The target is a DUF4440 domain-containing protein from Pseudomonas.

Target sequence: MAQNHLFDCGAVFVSKGIVHLCGSPAAAHEIFAPLLERHCCGDFGVAGEEIVETNLAVLAHEGEIRSTYLVSLAEDDQPILMMLTTVVGHHTTRFHLPGE

Starting minibinder sequence: NKLAGEYVFPFGKGKPVVVYFPQADLSDEEINRLLDKAREEFLRLNGDSEEVRAHFEKQREAVIAELRQ

Predicted starting complex, target first:
């Protein structure tokens, strides 16, 4: 049995804030690639229970599936919140900061 | 619609391609030109097969639809 993806994340838009923090879209890809696998499989990170319930309901309807993750860019730095948001049926995902 | 910016076209564990869209209201011709170049690079990096082409085209269609919103 291979992966159990709940939805197709498609192409990933990388926000300006993410590019700034990571240094480049290529560097951002190194960060989001493992997060994207989690997102597509239903591991929405540190999302609250209400968001998890909303995300799962979206799979049957239209809407946004939102994941939030704690990401450490350097070993001793405080983690930063980063988000993956997919609109079901649009086959694209945004990798962005809270408030973007 | 969506912000001007950069899309990453991933292919599982394969090599991604990055496309920069300098503004949100690009013409269809400009969008297609950028995406045609991206397809050439995607095929070069990941192999030119029916599967790789189909994967890119699904993503391409989605990005075009998003840019047009």
């Amino acid at each position: 049995m291979a992966q159990n993806h709940l939805f197709d994340c498609g192409a990933v838009f990388v926000s300006k804030g993410i590019v700034h923090l990571c240094g480049s879209p290529a560097a951002a890809h190194e960060i989001f690639a493992p997060l994207l696998e989690r997102h597509c499989c239903g591991d929405f990170g540190v999302a609250g229970e209400e968001i998890v319930e909303t995300n799962l309901a979206v799979l049957a309807h239209e809407g946004e599936i939102r994941s939030t993750y704690l990401v450490s860019l350097a070993e001793d730095d405080q983690p930063i919140l980063m988000m993956l948001t997919t609109v079901v049926g649009h086959h694209t995902t945004r990798f962005h900061l809270p408030g973007e | 619609n969506k912000l001007a910016g950069e899309y990453v076209f991933p292919f599982g564990k394969g090599k991604p391609v990055v496309v920069y869209f300098p503004q949100a209201d690009l013409s269809d011709e400009e969008i297609n030109r950028l995406l045609d170049k991206a397809r050439e690079e995607f095929l070069r990096l990941n192999g030119d097969s029916e599967e790789v082409r189909a994967h890119f085209e699904k993503q391409r269609e989605a990005v075009i639809a998003e840019l047009r919103q």

All structures and outcomes described here were predicted by a model, and none was measured.

The first trial combined Lys58→Ser and Ala62→Arg in the binder's second helix. Both original residues lay against target His91, and the lysine formed a salt bridge with target Asp8. The modelled interface deteriorated sharply, leaving the starting design as the reference. The variant could not be placed reliably; losing the charge pair may have contributed.

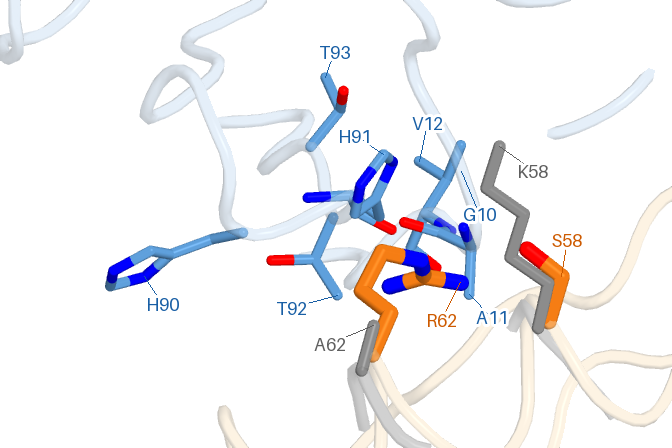
Lys58→Ser and Ala62→Arg overlaid on the earlier pose, with old side chains gray, new ones orange and target residues, including His90, His91 and Thr92, blue. Here and below, any dashes link polar atoms that lie close in one sampled model; some don't hold up in repeat predictions, and the text doesn't count them.

The second trial paired Glu6→Arg with Ala62→Leu. Glu6, on the binder's first strand, made a backbone hydrogen bond to target Val14 and touched target Pro25. Predicted affinity was much lower. No dependable pose emerged to show which mutation was responsible.

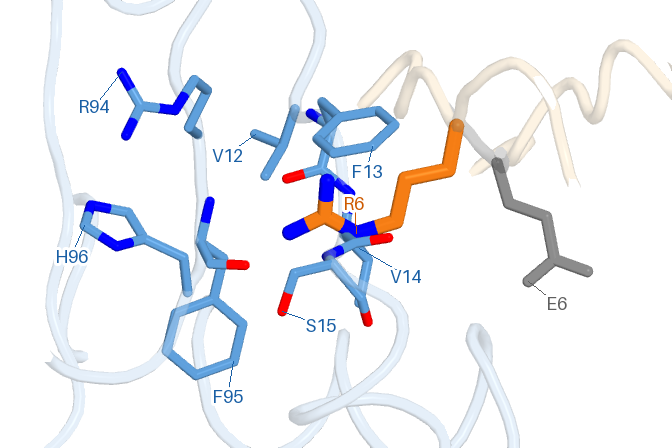
Glu6→Arg overlaid on the earlier pose, near target Phe13, Val14 and Arg94.

Next came Ala62→Ile and Glu66→Asp, the latter shortening a side chain that touched and hydrogen-bonded to target Thr92. The modelled interface deteriorated greatly, and the binder's position became uncertain. Aspartate may have fallen short of its partner, and both new residues favor helices less than those they replaced.

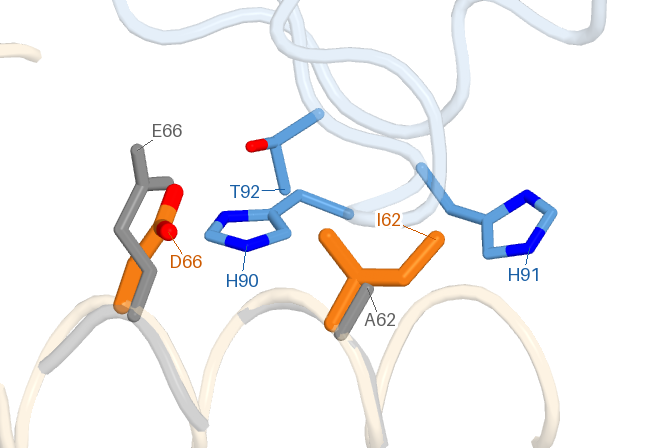
Ala62→Ile and Glu66→Asp overlaid on the earlier pose, beside target His90, His91 and Thr92.

The fourth trial introduced Glu6→Ile and Val8→Gln. Like Glu6, Val8 paired with the target's backbone, at Val12, and it also rested on target His29 and Phe32. Predicted affinity fell steeply. No trustworthy placement was found, but a polar amide plausibly suited this partly aromatic patch less than valine did.

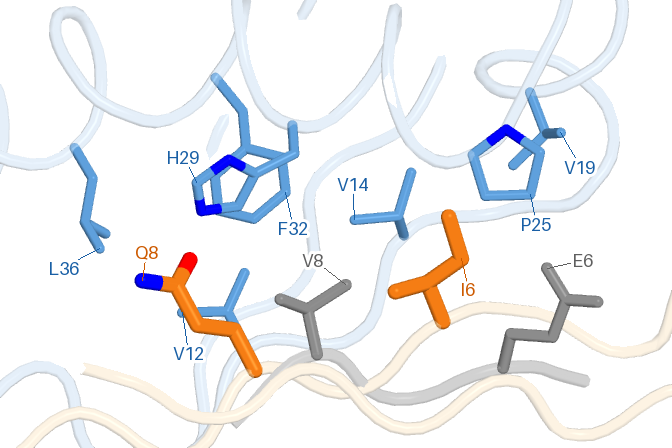
Glu6→Ile and Val8→Gln with target Val12, Val14, Pro25, His29 and Phe32.

Pro10→Lys and Pro16→Leu removed two binder prolines. The first grazed target Gly10, Ala11, Val12 and His29, while the second leaned on that histidine from a loop. The modelled interface deteriorated badly, with no settled pose to explain why.

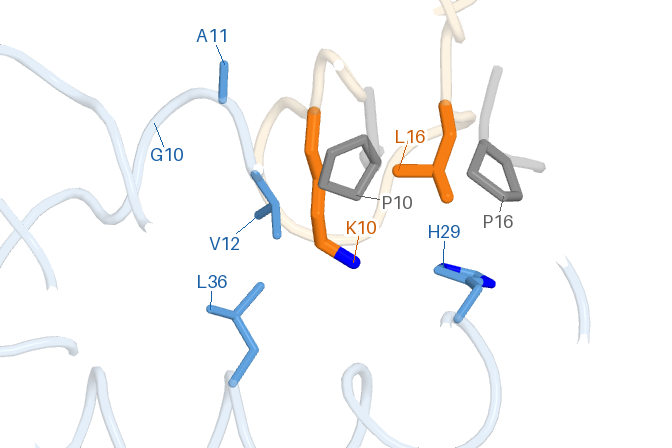
Pro10→Lys and Pro16→Leu near target Gly10, Ala11, Val12 and His29.

The sixth trial altered the same loop through Lys15→Arg and Pro16→Ala. Unlike the proline, Lys15 had no lasting contact with the target. Predicted affinity was lower, and the binding geometry was unresolved. Since the lysine exchange preserved charge, loss of the rigid proline ring seemed the likelier cause.

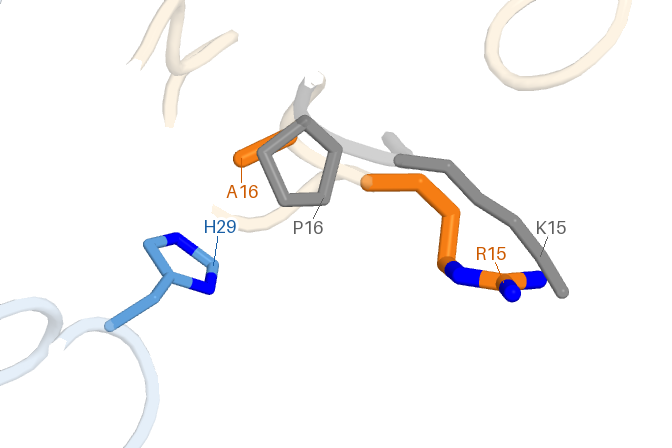
Lys15→Arg and Pro16→Ala with target His29.

Pro16→Glu and Ala62→Thr then changed the binder residues touching target His29 and His91, respectively. The result was a far lower predicted affinity, again without a reliable pose. Every replacement at either position had so far accompanied a loss, though none had been tested alone.

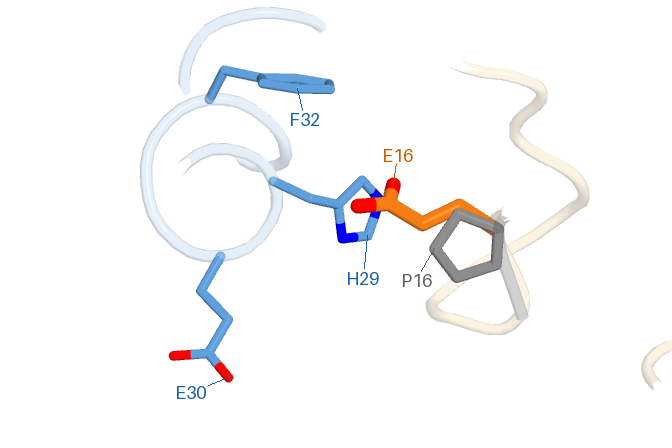
Pro16→Glu overlaid on the earlier pose, near target His29, Glu30 and Phe32.

The eighth trial joined Pro10→Leu, at a strand position only lightly engaged with the target, to Gln59→Leu, at a helix position resting on target Gly10 and Ala11. The modelled interface improved greatly, and this variant became the reference. Binder Leu10 only brushed target Ala11, while Leu59 kept both of the glutamine's contacts, probably matching those small nonpolar residues better.

The pose also shifted, moving the strand pairing along by one residue. Binder Tyr7 left target Phe13, took over Glu6's backbone bond to target Val14, and settled against target Val19 and Pro25. Binder Phe9 now filled Val8's former role at target Val12, His29 and Phe32. This aromatic packing may explain much of the gain, which could not be assigned to either leucine alone.

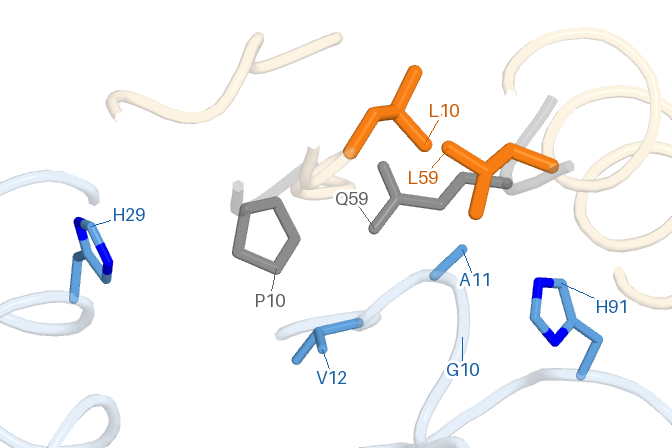
Pro10→Leu and Gln59→Leu with target Gly10, Ala11, Val12, His29 and His91.

The ninth trial tested Ala4→Ser and Glu66→Pro. In the new reference, the backbone of binder loop residue Ala4 hydrogen-bonded to target Lys16, and Glu66 lay against target Phe13. Predicted affinity was lower. Serine scarcely reached the lysine, proline made no stable contact, and binder Leu59 lost target Gly10. Lacking a backbone amide hydrogen, proline may have disturbed the helix.

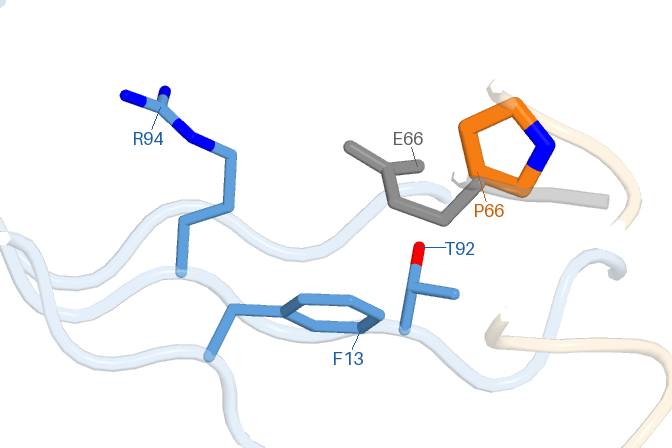
Glu66→Pro near target Phe13, Thr92 and Arg94.

Gly5→Tyr and Leu59→Gly followed, changing a loop residue that skimmed target Lys16 and the leucine covering target Gly10 and Ala11. The modelled interface deteriorated severely, and no clear pose remained. Stripping away the leucine side chain probably cost packing and helix stability, although the tyrosine could also have strained its loop.

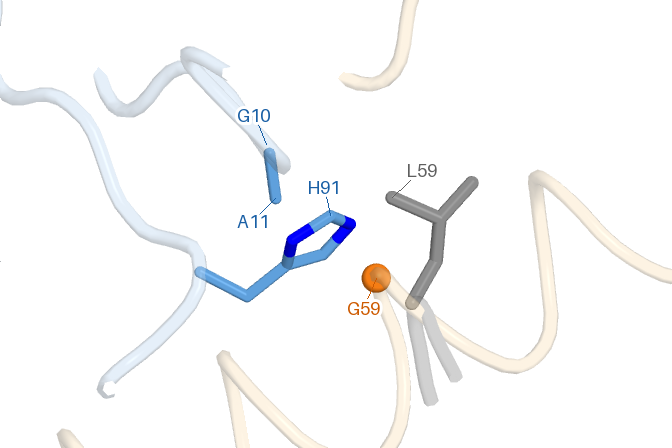
Leu59→Gly beside target Gly10, Ala11 and His91.

In the eleventh trial, Phe9→Val accompanied Leu59→Ala. Besides its backbone bond to target Val12, Phe9 contacted target Val14, Pro25, His29 and Phe32. Predicted affinity was much lower. The new valine merely grazed target Val12, and the alanine target Ala11, while binder Phe11 lost its hold on target Val12, His29 and Phe32. The smaller side chains apparently loosened neighboring packing too.

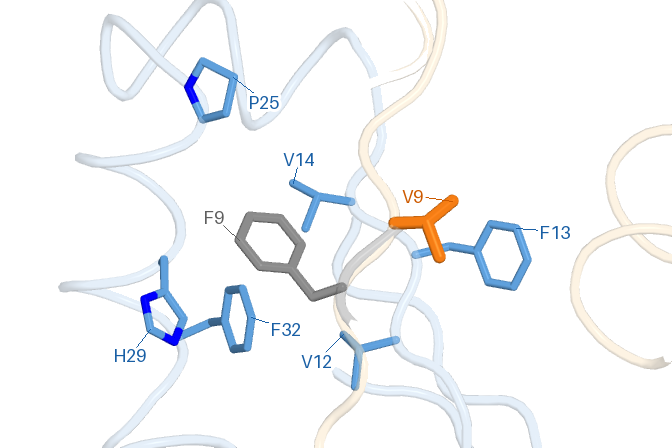
Phe9→Val among target Val12, Val14, Pro25, His29 and Phe32.

The twelfth trial combined Phe9→Gly with Leu67→Phe, at a helix position then lacking any consistent target contact. Here the modelled interface deteriorated markedly. Binder Gly9 retained the backbone bond to target Val12 but none of the ring's packing, and Phe67 found no steady partner. Strand pairing alone therefore seemed insufficient at position 9.

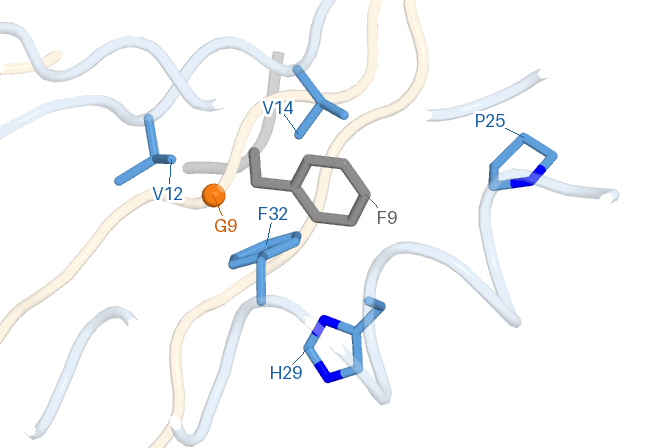
Phe9→Gly with target Val12, Val14, Pro25, His29 and Phe32.

Ala4→Glu and Ala62→Gly replaced the binder alanines that met target Lys16 and His91, respectively. Predicted affinity was higher, and both mutations passed into the reference. Glu4 formed a salt bridge with target Lys16, while Gly62 lightly touched target His90 and Thr92. Binder Ala65 gained contact with that histidine, and Glu66 gained hydrogen bonds to both residues. The added charge pair, a closer fit of the helix, or both could have accounted for the gain.

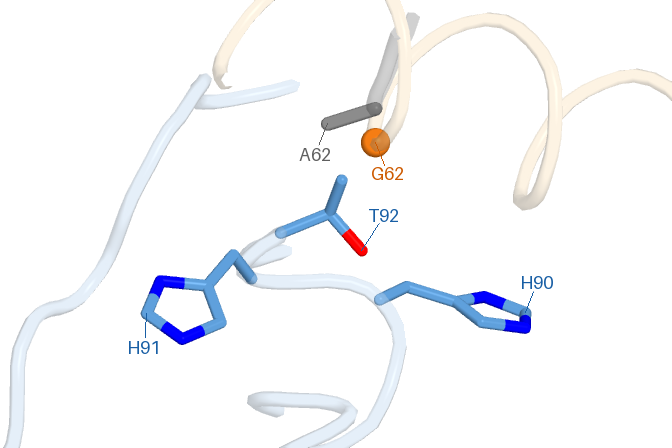
Ala62→Gly beside target His90, His91 and Thr92.

The fourteenth trial made Leu59→Val and Gly62→Gln, shrinking the side chain over target Gly10 and Ala11 and adding one near target His90. Predicted affinity was essentially unchanged, and the reference was kept. Valine made no persistent contact, whereas glutamine lay against target His90 and His91. The binder also lost Glu4's salt bridge, Phe11's contact with target His29 and Lys58's with target His91. Glutamine's packing may have offset these losses, suggesting that position 62 need not be tiny in this pose.

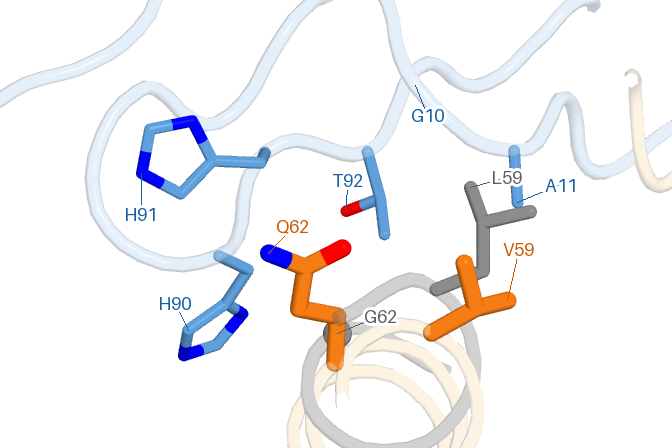
Leu59→Val and Gly62→Gln near target Gly10, Ala11, His90 and His91.

Val63→Phe and Glu66→Trp came next. Both original residues touched target Phe13, and Glu66 now supplemented its hydrogen bonds with a salt bridge to target Arg94. The modelled interface deteriorated substantially. Both new rings met target Phe13, and tryptophan also reached target Val87, Thr92 and Arg94. Binder Glu6 gained contact with target Val14 and Ser15, while Leu67 lost one it had acquired with target Phe13. Added bulk apparently could not replace the glutamate's polar bonds.

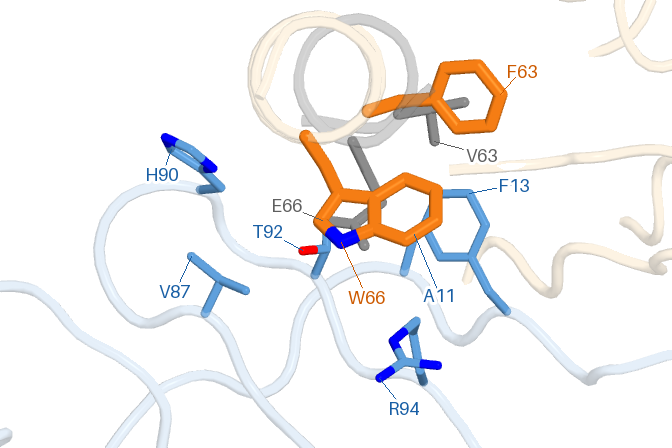
Val63→Phe and Glu66→Trp among target Phe13, Val87, His90, Thr92 and Arg94.

The sixteenth trial applied Tyr7→Asn and Phe9→Asp to the binder residues that paired with target Val14 and Val12 and covered the surface around target Pro25. Predicted affinity was far lower, and the binder had no well-defined placement. Short polar side chains were probably poor substitutes for rings on this largely hydrophobic surface.

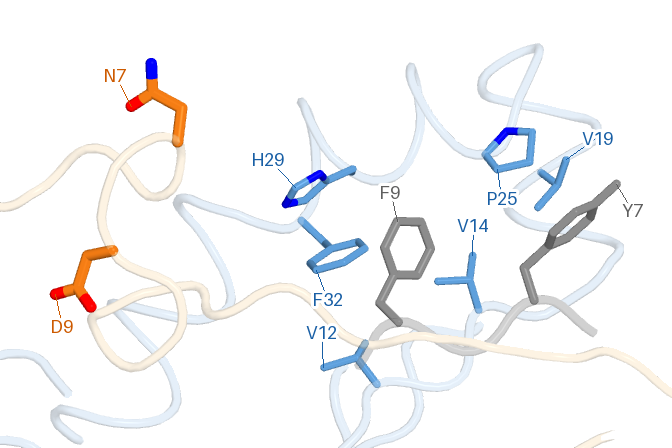
Tyr7→Asn and Phe9→Asp overlaid on the earlier pose, near target Val12, Val14, Val19, Pro25 and Phe32.

The best design carried Ala4→Glu, Pro10→Leu, Gln59→Leu and Ala62→Gly. Its interface was modelled with confidence, and its predicted affinity was much higher than that of the starting design.

Final sequence: NKLEGEYVFLFGKGKPVVVYFPQADLSDEEINRLLDKAREEFLRLNGDSEEVRAHFEKLREGVIAELRQ

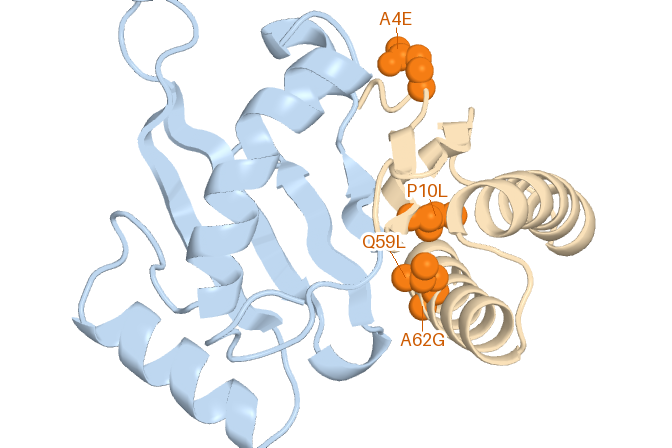
The final complex, with the target pale blue, the binder pale orange and side chains that differ from the start as orange spheres.

Overall, the predictions favored a binder strand paired with target Val12 and Val14, with aromatic residues at binder positions 7, 9 and 11 covering target Val19, Pro25, His29 and Phe32. Binder Pro16 added contact with that histidine, while Val8, Val63 and Leu67 supplied nonpolar packing around target Phe13. The preferred helix placed leucine at 59 over target Gly10 and Ala11, with glycine at 62, although valine and glutamine together served about equally well. Glutamates at binder positions 4 and 66 complemented target Lys16 and the target's His90, Thr92 and Arg94 patch, respectively.

With the caution that mutations always came in pairs, the predictions argued against small or polar replacements for the binder's Tyr7 and Phe9, glycine or alanine at 59, and the loss of Pro16 or Glu66.